Side-chain swaps in a nanobody designed against ESAT-6

The nanobody covered a surface formed by two helices of ESAT-6, a type VII secretion system protein from Actinomycetota. One helix offered a shallow, glycine-rich patch, and the other a run of charged and polar side chains. All structures and outcomes described here were computed, and none was measured in an experiment.

Target sequence: MSELQKLKGTLESISAASKQTGGSLGQFKSKFTGQMGQVRAAIGGSAQRKDQEVIQSLEAASKQVEAAIRALEQAARTASNYGKSL

Starting nanobody: QVQLVESGGGSVQAGGSLRLSCAASGNTDDLLAMGWFRQGPGKEREGVASISVVFDITYYTDSVKGRFTISQDNAKNTIYLQMNSLKPEDTAMYFCAGEVSPGSTDRLSLDYDYWGRGTQVTVSS

Predicted complex (target, then binder):
Amino acid sequence: MSELQKLKGTLESISAASKQTGGSLGQFKSKFTGQMGQVRAAIGGSAQRKDQEVIQSLEAASKQVEAAIRALEQAARTASNYGKSL
Amino acid sequence: QVQLVESGGGSVQAGGSLRLSCAASGNTDDLLAMGWFRQGPGKEREGVASISVVFDITYYTDSVKGRFTISQDNAKNTIYLQMNSLKPEDTAMYFCAGEVSPGSTDRLSLDYDYWGRGTQVTVSS
Repeated sequence: MSELQKLKGTLESISAASKQTGGSLGQFKSKFTGQMGQVRAAIGGSAQRKDQEVIQSLEAASKQVEAAIRALEQAARTASNYGKSL
Repeated sequence: QVQLVESGGGSVQAGGSLRLSCAASGNTDDLLAMGWFRQGPGKEREGVASISVVFDITYYTDSVKGRFTISQDNAKNTIYLQMNSLKPEDTAMYFCAGEVSPGSTDRLSLDYDYWGRGTQVTVSS
């Protein structure tokens, strides 16, 4: 195999792995979002500080998962586009 | 540059269904996400549904969950919005949007890069 063919194969593998990881994170986030809804319903409109801290922590975690998914989207696209250009 | 062309709008009675399509053309290799947005009479534009075209992950505003389904055909660079159980409050101009750079973590925010001209959906009682 040429060095160029090896690089192209590596980029395709990185893109595929990123898509697989991103898909798994998406499934996790979907399940997590459902669980967050159940927590919100159980707490209701509570004004207690600890109840609000739980909600805020879960929201922060959800945003971090989404940020990771967005980073993997970009990585998968970048690797795929580079591989196509070779 | 990406061009977005919506189709499938029209008039329907409450309880009815419509399917919107949005075809992307141009430099589509950089698309990360696409989505549907709407603007009703006298209202601000709001996110309806979006999809990661890379991972096929979908997002919906609460008022349409269970009634609307976003989907994609990657080979055609096209997304769809299946709109069931339509209500008069769904009446709006519906816009397709495309994202090529990562925006906010809110997938229904208005920070998409490209926008179509819109297609009208009218739901009568």

Residues are numbered sequentially along each chain, not by an antibody scheme. At the start, the binder's CDR1 loop lay near target R77, N81 and K84, CDR2 spanned both helices, and CDR3 met target E66, R70 and E73. Each round applied swaps to the running best binder, initially this design.

Round 1 tested L32F+Y59H. In CDR1, L32 rested against target E73 and R77, while Y59 in CDR2 hydrogen-bonded to target E66. The pair was predicted to be damaging. No reliable binding arrangement emerged; a rigid ring may have fitted poorly at position 32, or the shorter histidine may have missed the glutamate.

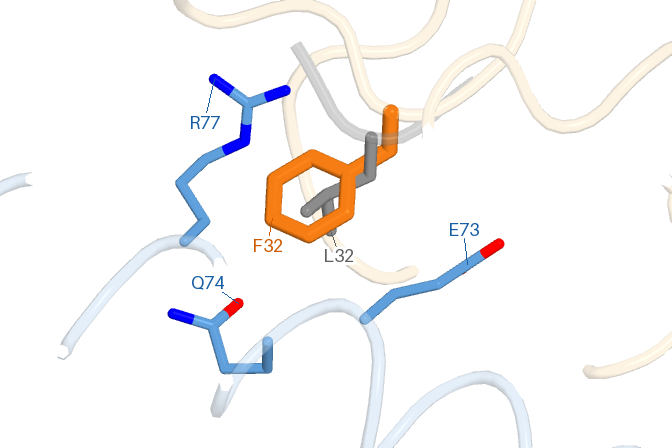
L32F beside target E73, Q74 and R77, with the old side chain gray, the new one orange and target residues blue. Here and below, any dashes link polar atoms that lie close in one sampled model; the text goes by what most predictions agree on, which may be fewer bonds.

Round 2 tried L32N+S104W, changing the same leucine and a CDR3 serine whose backbone bonded to target R70. These swaps were also predicted to be damaging. The binder could not be placed with confidence, leaving both lost nonpolar packing and tryptophan's bulk as possible causes.

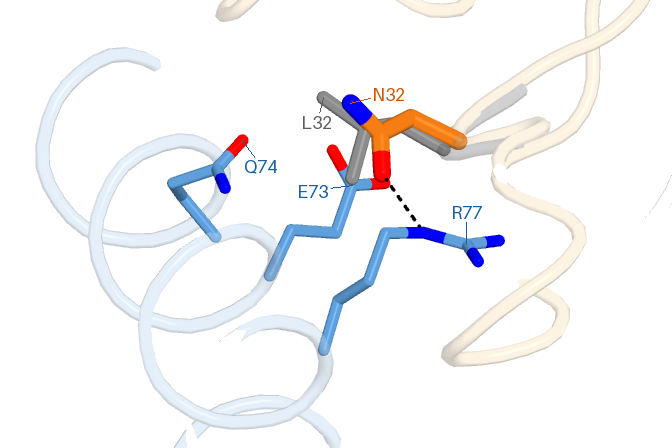
L32N with target E73, Q74 and R77.

Round 3 introduced F55V+D106N. F55 in CDR2 lay across target S18, K19, G22, I69, L72 and E73, whereas D106 in CDR3 had no lasting contact. The combination was predicted to be advantageous and became the running best. V55 touched only target K19, G22 and E73, N106 stayed free, and binder E99 no longer sat near the like-charged target E73. A smaller side chain may have settled better on the shallow patch, or removing a negative charge may have helped.

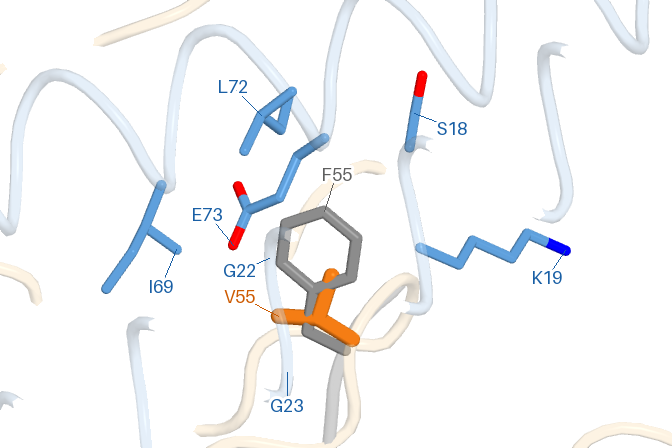
F55V among target S18, K19, G22, I69, L72 and E73.

Round 4 made P102D+G103L in CDR3, where both old residues grazed target R70 and the proline also brushed Q74. The predicted effect was damaging. D102 formed a salt bridge with target R70 but approached the acidic E73, L103 found no steady partner, and binder Y59, T105 and R107 each lost an interaction with target E66. The new bridge apparently did not repay the repulsion and rearrangement.

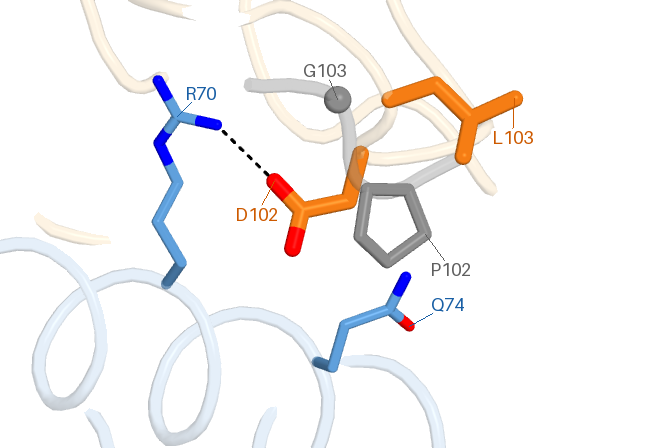
P102D+G103L near target R70 and Q74.

In round 5, V54F+T105G replaced a CDR2 valine lying against target K19, E73 and R77 and a CDR3 threonine touching target E66. This was predicted to be severely damaging. With no dependable model of the complex, a poorly seated ring could not be distinguished from a loop loosened by glycine.

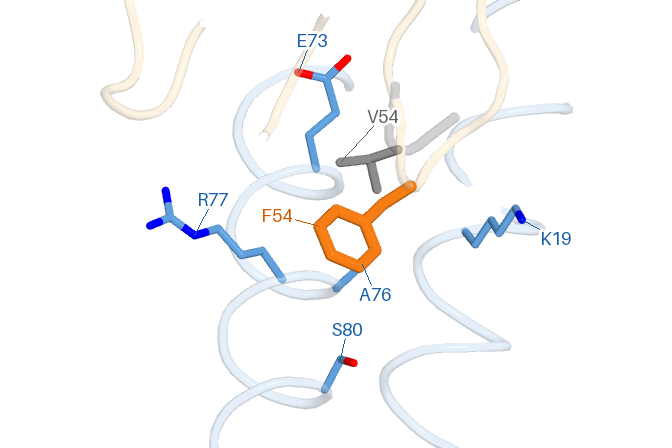
V54F beside target K19, E73, A76, R77 and S80.

Round 6 probed the same contacts with V54L+T105V. It was predicted to be damaging, though less so than the previous pair. The binder's placement was again uncertain. Valine resembles threonine in shape but lacks its hydroxyl, and either that loss or leucine's different branching could have mattered.

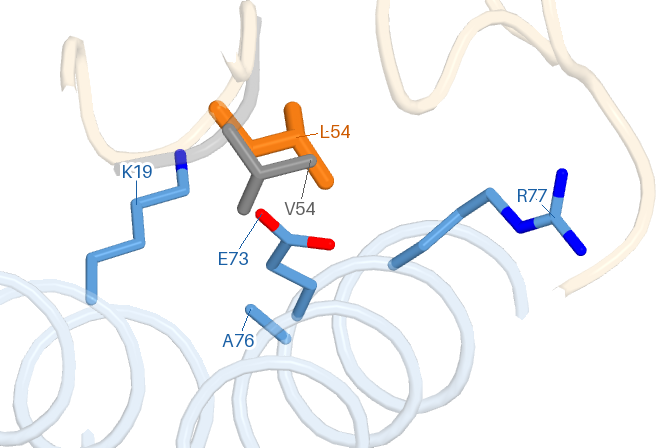
V54L beside target K19, E73, A76 and R77.

Round 7 combined T105V+R107P. T105 touched target E66, and R107 in CDR3 lay along target R70 while forming salt bridges with E66 and E73. The swaps were predicted to be strongly damaging, and no convincing complex resulted. Proline cannot make those bridges and restricts the backbone, a plausible cause, although T105V may have contributed.

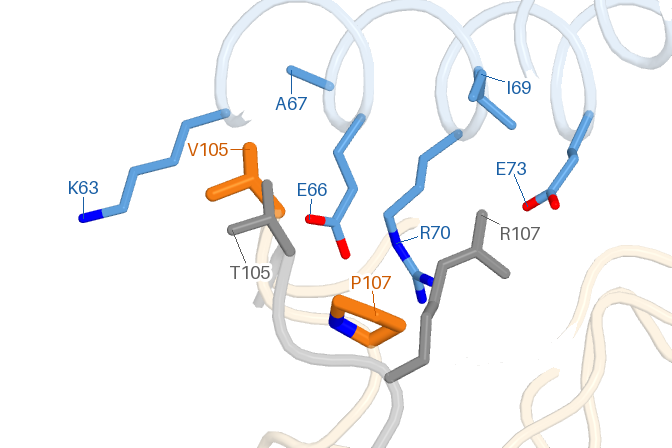
T105V+R107P with target K63, E66, R70 and E73.

Round 8 examined L32M+V55L, where L32 met target E73 and R77, and V55 met target K19, G22 and E73. The change was predicted to be damaging. M32 additionally reached target Q74, and L55 kept the same partners. Binder E99, however, moved back near target E73, and binder R107 lost its bridge to E66, suggesting that the longer side chains disturbed charge pairing elsewhere.

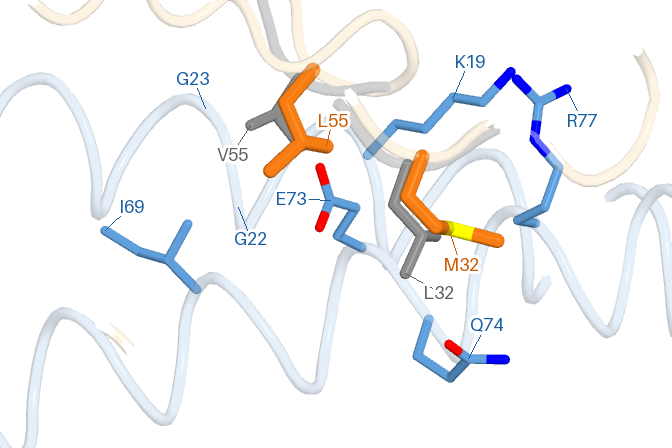
L32M+V55L against target K19, G22, E73, Q74 and R77.

Round 9 applied D29F+L32M in CDR1. D29 held a salt bridge to target K84 and a backbone hydrogen bond to R77, which binder L32 also touched. A heavily damaging effect was predicted, with no trustworthy placement. Since methionine had allowed a defined complex in round 8, losing the aspartate was a likely contributor, but it was not tested alone.

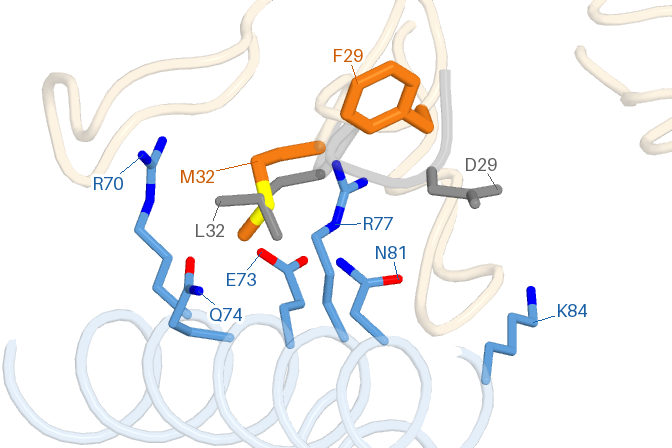
D29F+L32M near target E73, R77, N81 and K84.

Round 10 tested E99D+T105L. In CDR3, E99 formed a salt bridge with target R70, and T105 leaned on target E66. The pair was predicted to be tolerated, with no clear change, so the running best stayed. The shorter D99 lost its contact and binder R107 lost its bridge to E66, while L105 covered target K63, E66 and A67 and made a backbone hydrogen bond to R70. Gains and losses may have cancelled.

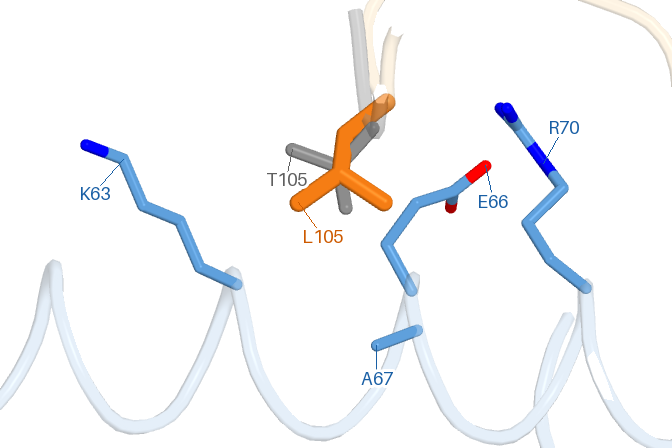
T105L with target K63, E66, A67 and R70.

Round 11 brought P102G+G103S to the residues that skimmed target R70. These swaps were predicted to be tolerated, making little difference, and were not carried forward. Both new residues remained peripheral. Binder T105 and R107 lost their interactions with target E66, which suggested that those particular contacts were dispensable.

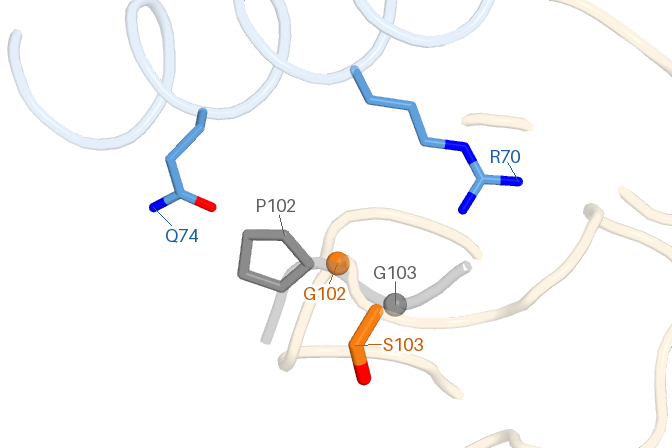
P102G+G103S near target R70 and Q74.

Round 12 tried V54W+G103R. V54 sat against target K19, E73 and R77, and G103 only brushed target R70. The pair was predicted to be advantageous and became the running best. W54 kept the valine's partners and added target A76 and S80, while R103 made no steady contact. In CDR1, hydrogen bonds rearranged and L32 reached target Q74. The broad indole may have helped by covering more helix surface, but its effect was not isolated, and phenylalanine and leucine had fared poorly here alongside T105 swaps.

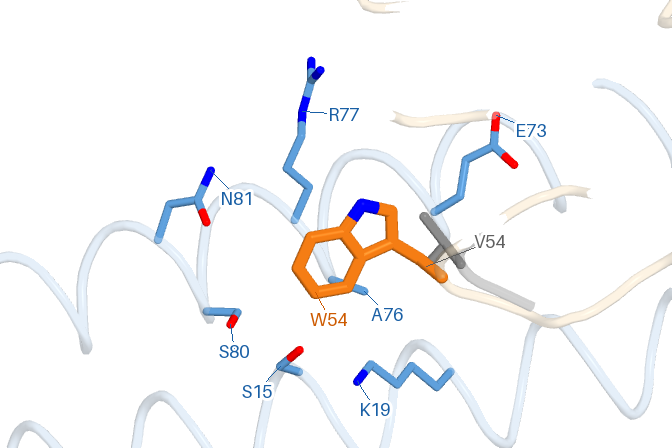
V54W among target K19, E73, A76, R77 and S80.

Round 13 made I57L+S101T. I57 in CDR2 covered target G23, G26 and I69, and S101 in CDR3 had no persistent partner. Predicted to be advantageous, both swaps entered the running best. L57 retained target G26 and I69, and T101 stayed free. Binder R103 and T105 gained backbone hydrogen bonds to target R70, W54 left target E73, and E99 lost both its bridge to R70 and its closeness to E73. The benefit may therefore have come indirectly, from a reseated CDR3.

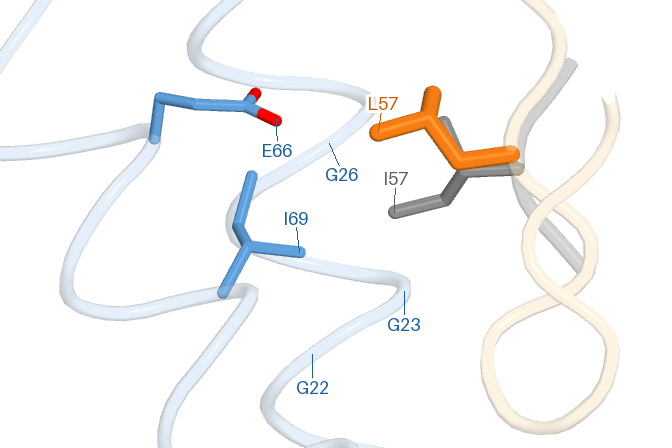
I57L beside target G22, G23, G26, E66 and I69.

Round 14 introduced S104T+R107D. S104 lightly touched target R70, while R107 lay against that arginine and paired with target E73. The result was predicted to be severely damaging. No reliable complex was obtained, but an aspartate at position 107 would probably turn attraction to the glutamate into repulsion.

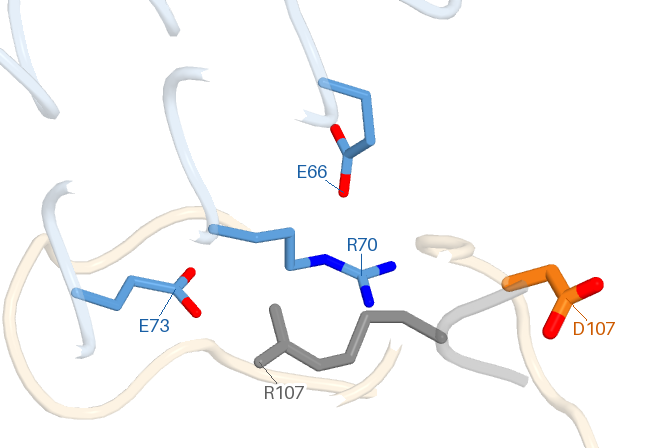
R107D, with the variant laid onto the earlier design's pose, near target E66, R70 and E73.

In round 15, Y59H+P102I altered the tyrosine bonded to target E66 and the proline now resting on target Q74. This was predicted to be damaging. H59 had no steady contact, although I102 touched target R70 as well as Q74. Binder L57 lost target I69, and binder E99 and S104 replaced R103 and T105 in bonding to R70. Histidine was probably too short to stand in for tyrosine, though the CDR3 changes could also have counted.

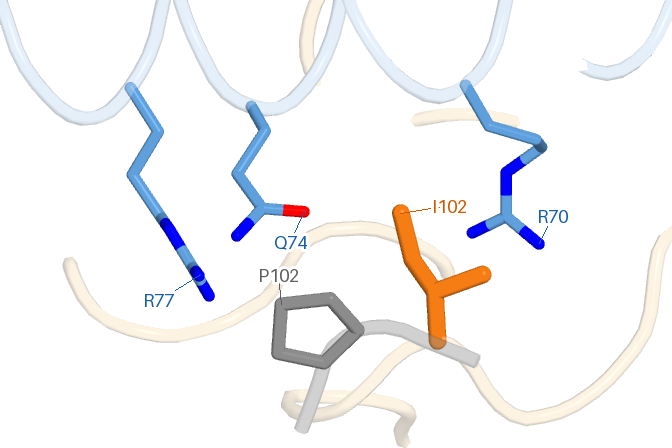
P102I with target R70, Q74 and R77.

Round 16 examined L32W+V100D. L32 nestled against target E73, Q74 and R77, and V100 in CDR3 made a backbone hydrogen bond to R77. The predicted effect was strongly damaging. The binder shifted, placing W32 on target K19, A76, R77 and S80 and bonding the D100 backbone to K84, while binder D29 and D30 lost their polar links. Tryptophan may have been too large for the leucine's site, or the added charge may have favored the shift.

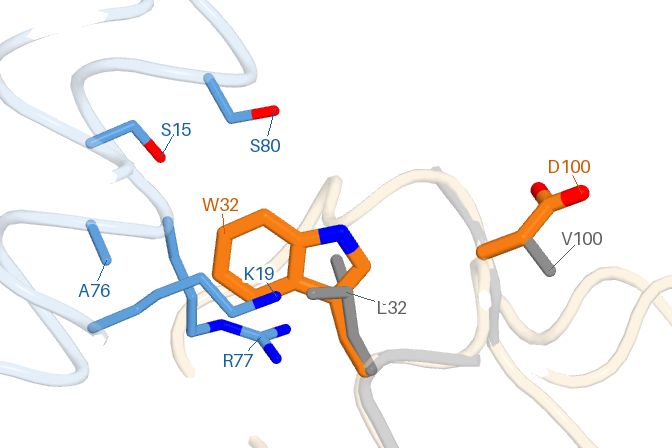
L32W+V100D, with the old binder laid onto the new pose, near target K19, A76, R77 and S80.

Round 17 tested V100E+R107Y, at the residues holding a backbone bond to target R77 and a salt bridge to target E73, respectively. The pair was predicted to be highly damaging. E100 kept the backbone bond, and Y107 lay on target R70 and E73 and hydrogen-bonded to the latter. Binder Y59, R103 and T105 lost their hydrogen bonds, although E99 and S104 regained links to target R70. A neutral hydrogen bond may have been a poor substitute for the salt bridge, and the extra acid may have added to the cost.

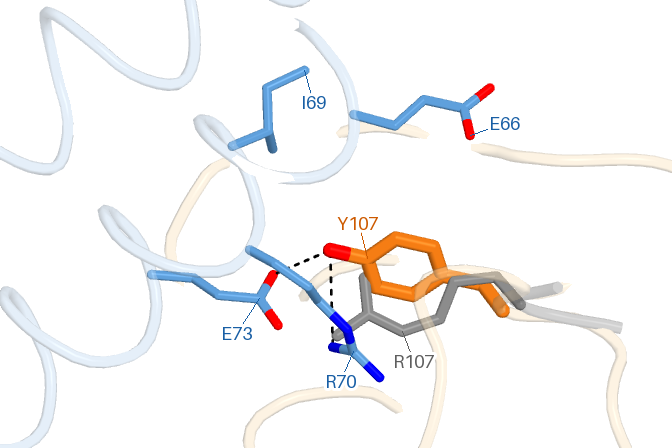
R107Y beside target E66, I69, R70 and E73.

Round 18 applied L32Q+R107T to the leucine on target E73, Q74 and R77 and the arginine paired with E73. These swaps were predicted to be severely damaging. The binder had no well-defined position, plausibly because nonpolar packing and a complementary charge were removed together.

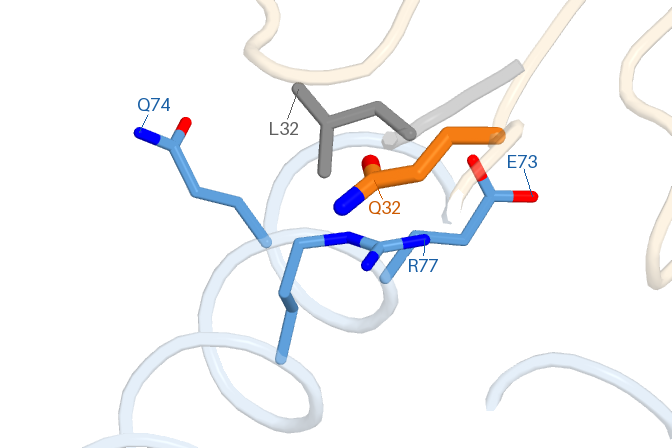
L32Q with target E73, Q74 and R77.

The best design overall came from round 13 and carried V54W+F55V+I57L+S101T+G103R+D106N. Together these swaps were predicted to be strongly advantageous over the start, with moderate confidence in the modelled interface.

Final nanobody: QVQLVESGGGSVQAGGSLRLSCAASGNTDDLLAMGWFRQGPGKEREGVASISVWVDLTYYTDSVKGRFTISQDNAKNTIYLQMNSLKPEDTAMYFCAGEVTPRSTNRLSLDYDYWGRGTQVTVSS

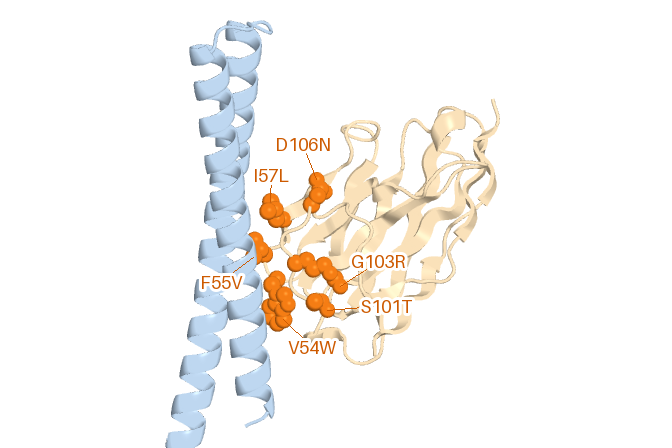
The whole final complex, with the target pale blue, the binder pale orange and side chains that differ from the start as orange spheres.

On this target, the predictions favored nonpolar CDR2 side chains sized to their sites: tryptophan at 54 over target K19, A76, R77 and S80, a compact valine at 55 against G22 and E73, and leucine at 57 on G26 and I69. Each arrived with a second swap, so individual credit remained uncertain. Around them, the favored binder kept L32 against target E73, Q74 and R77, an acidic D29 facing K84, a basic R107 facing E73, and hydrogen bonds from S52 to E73 and Y59 to E66. Its loop backbones bonded to target R70 and R77.

The predictions disfavored every pair that replaced binder D29, L32, Y59 or R107, with the most evidence for L32 and R107, as well as pairs that added an acid at 100 or 102. Some swaps at 99, 102, 103 and 105 were tolerated. Extra contacts alone did not ensure a gain: the predictions favored adjusting the fit of CDR2 while preserving the leucine in CDR1 and the charge pairs with target E73 and K84.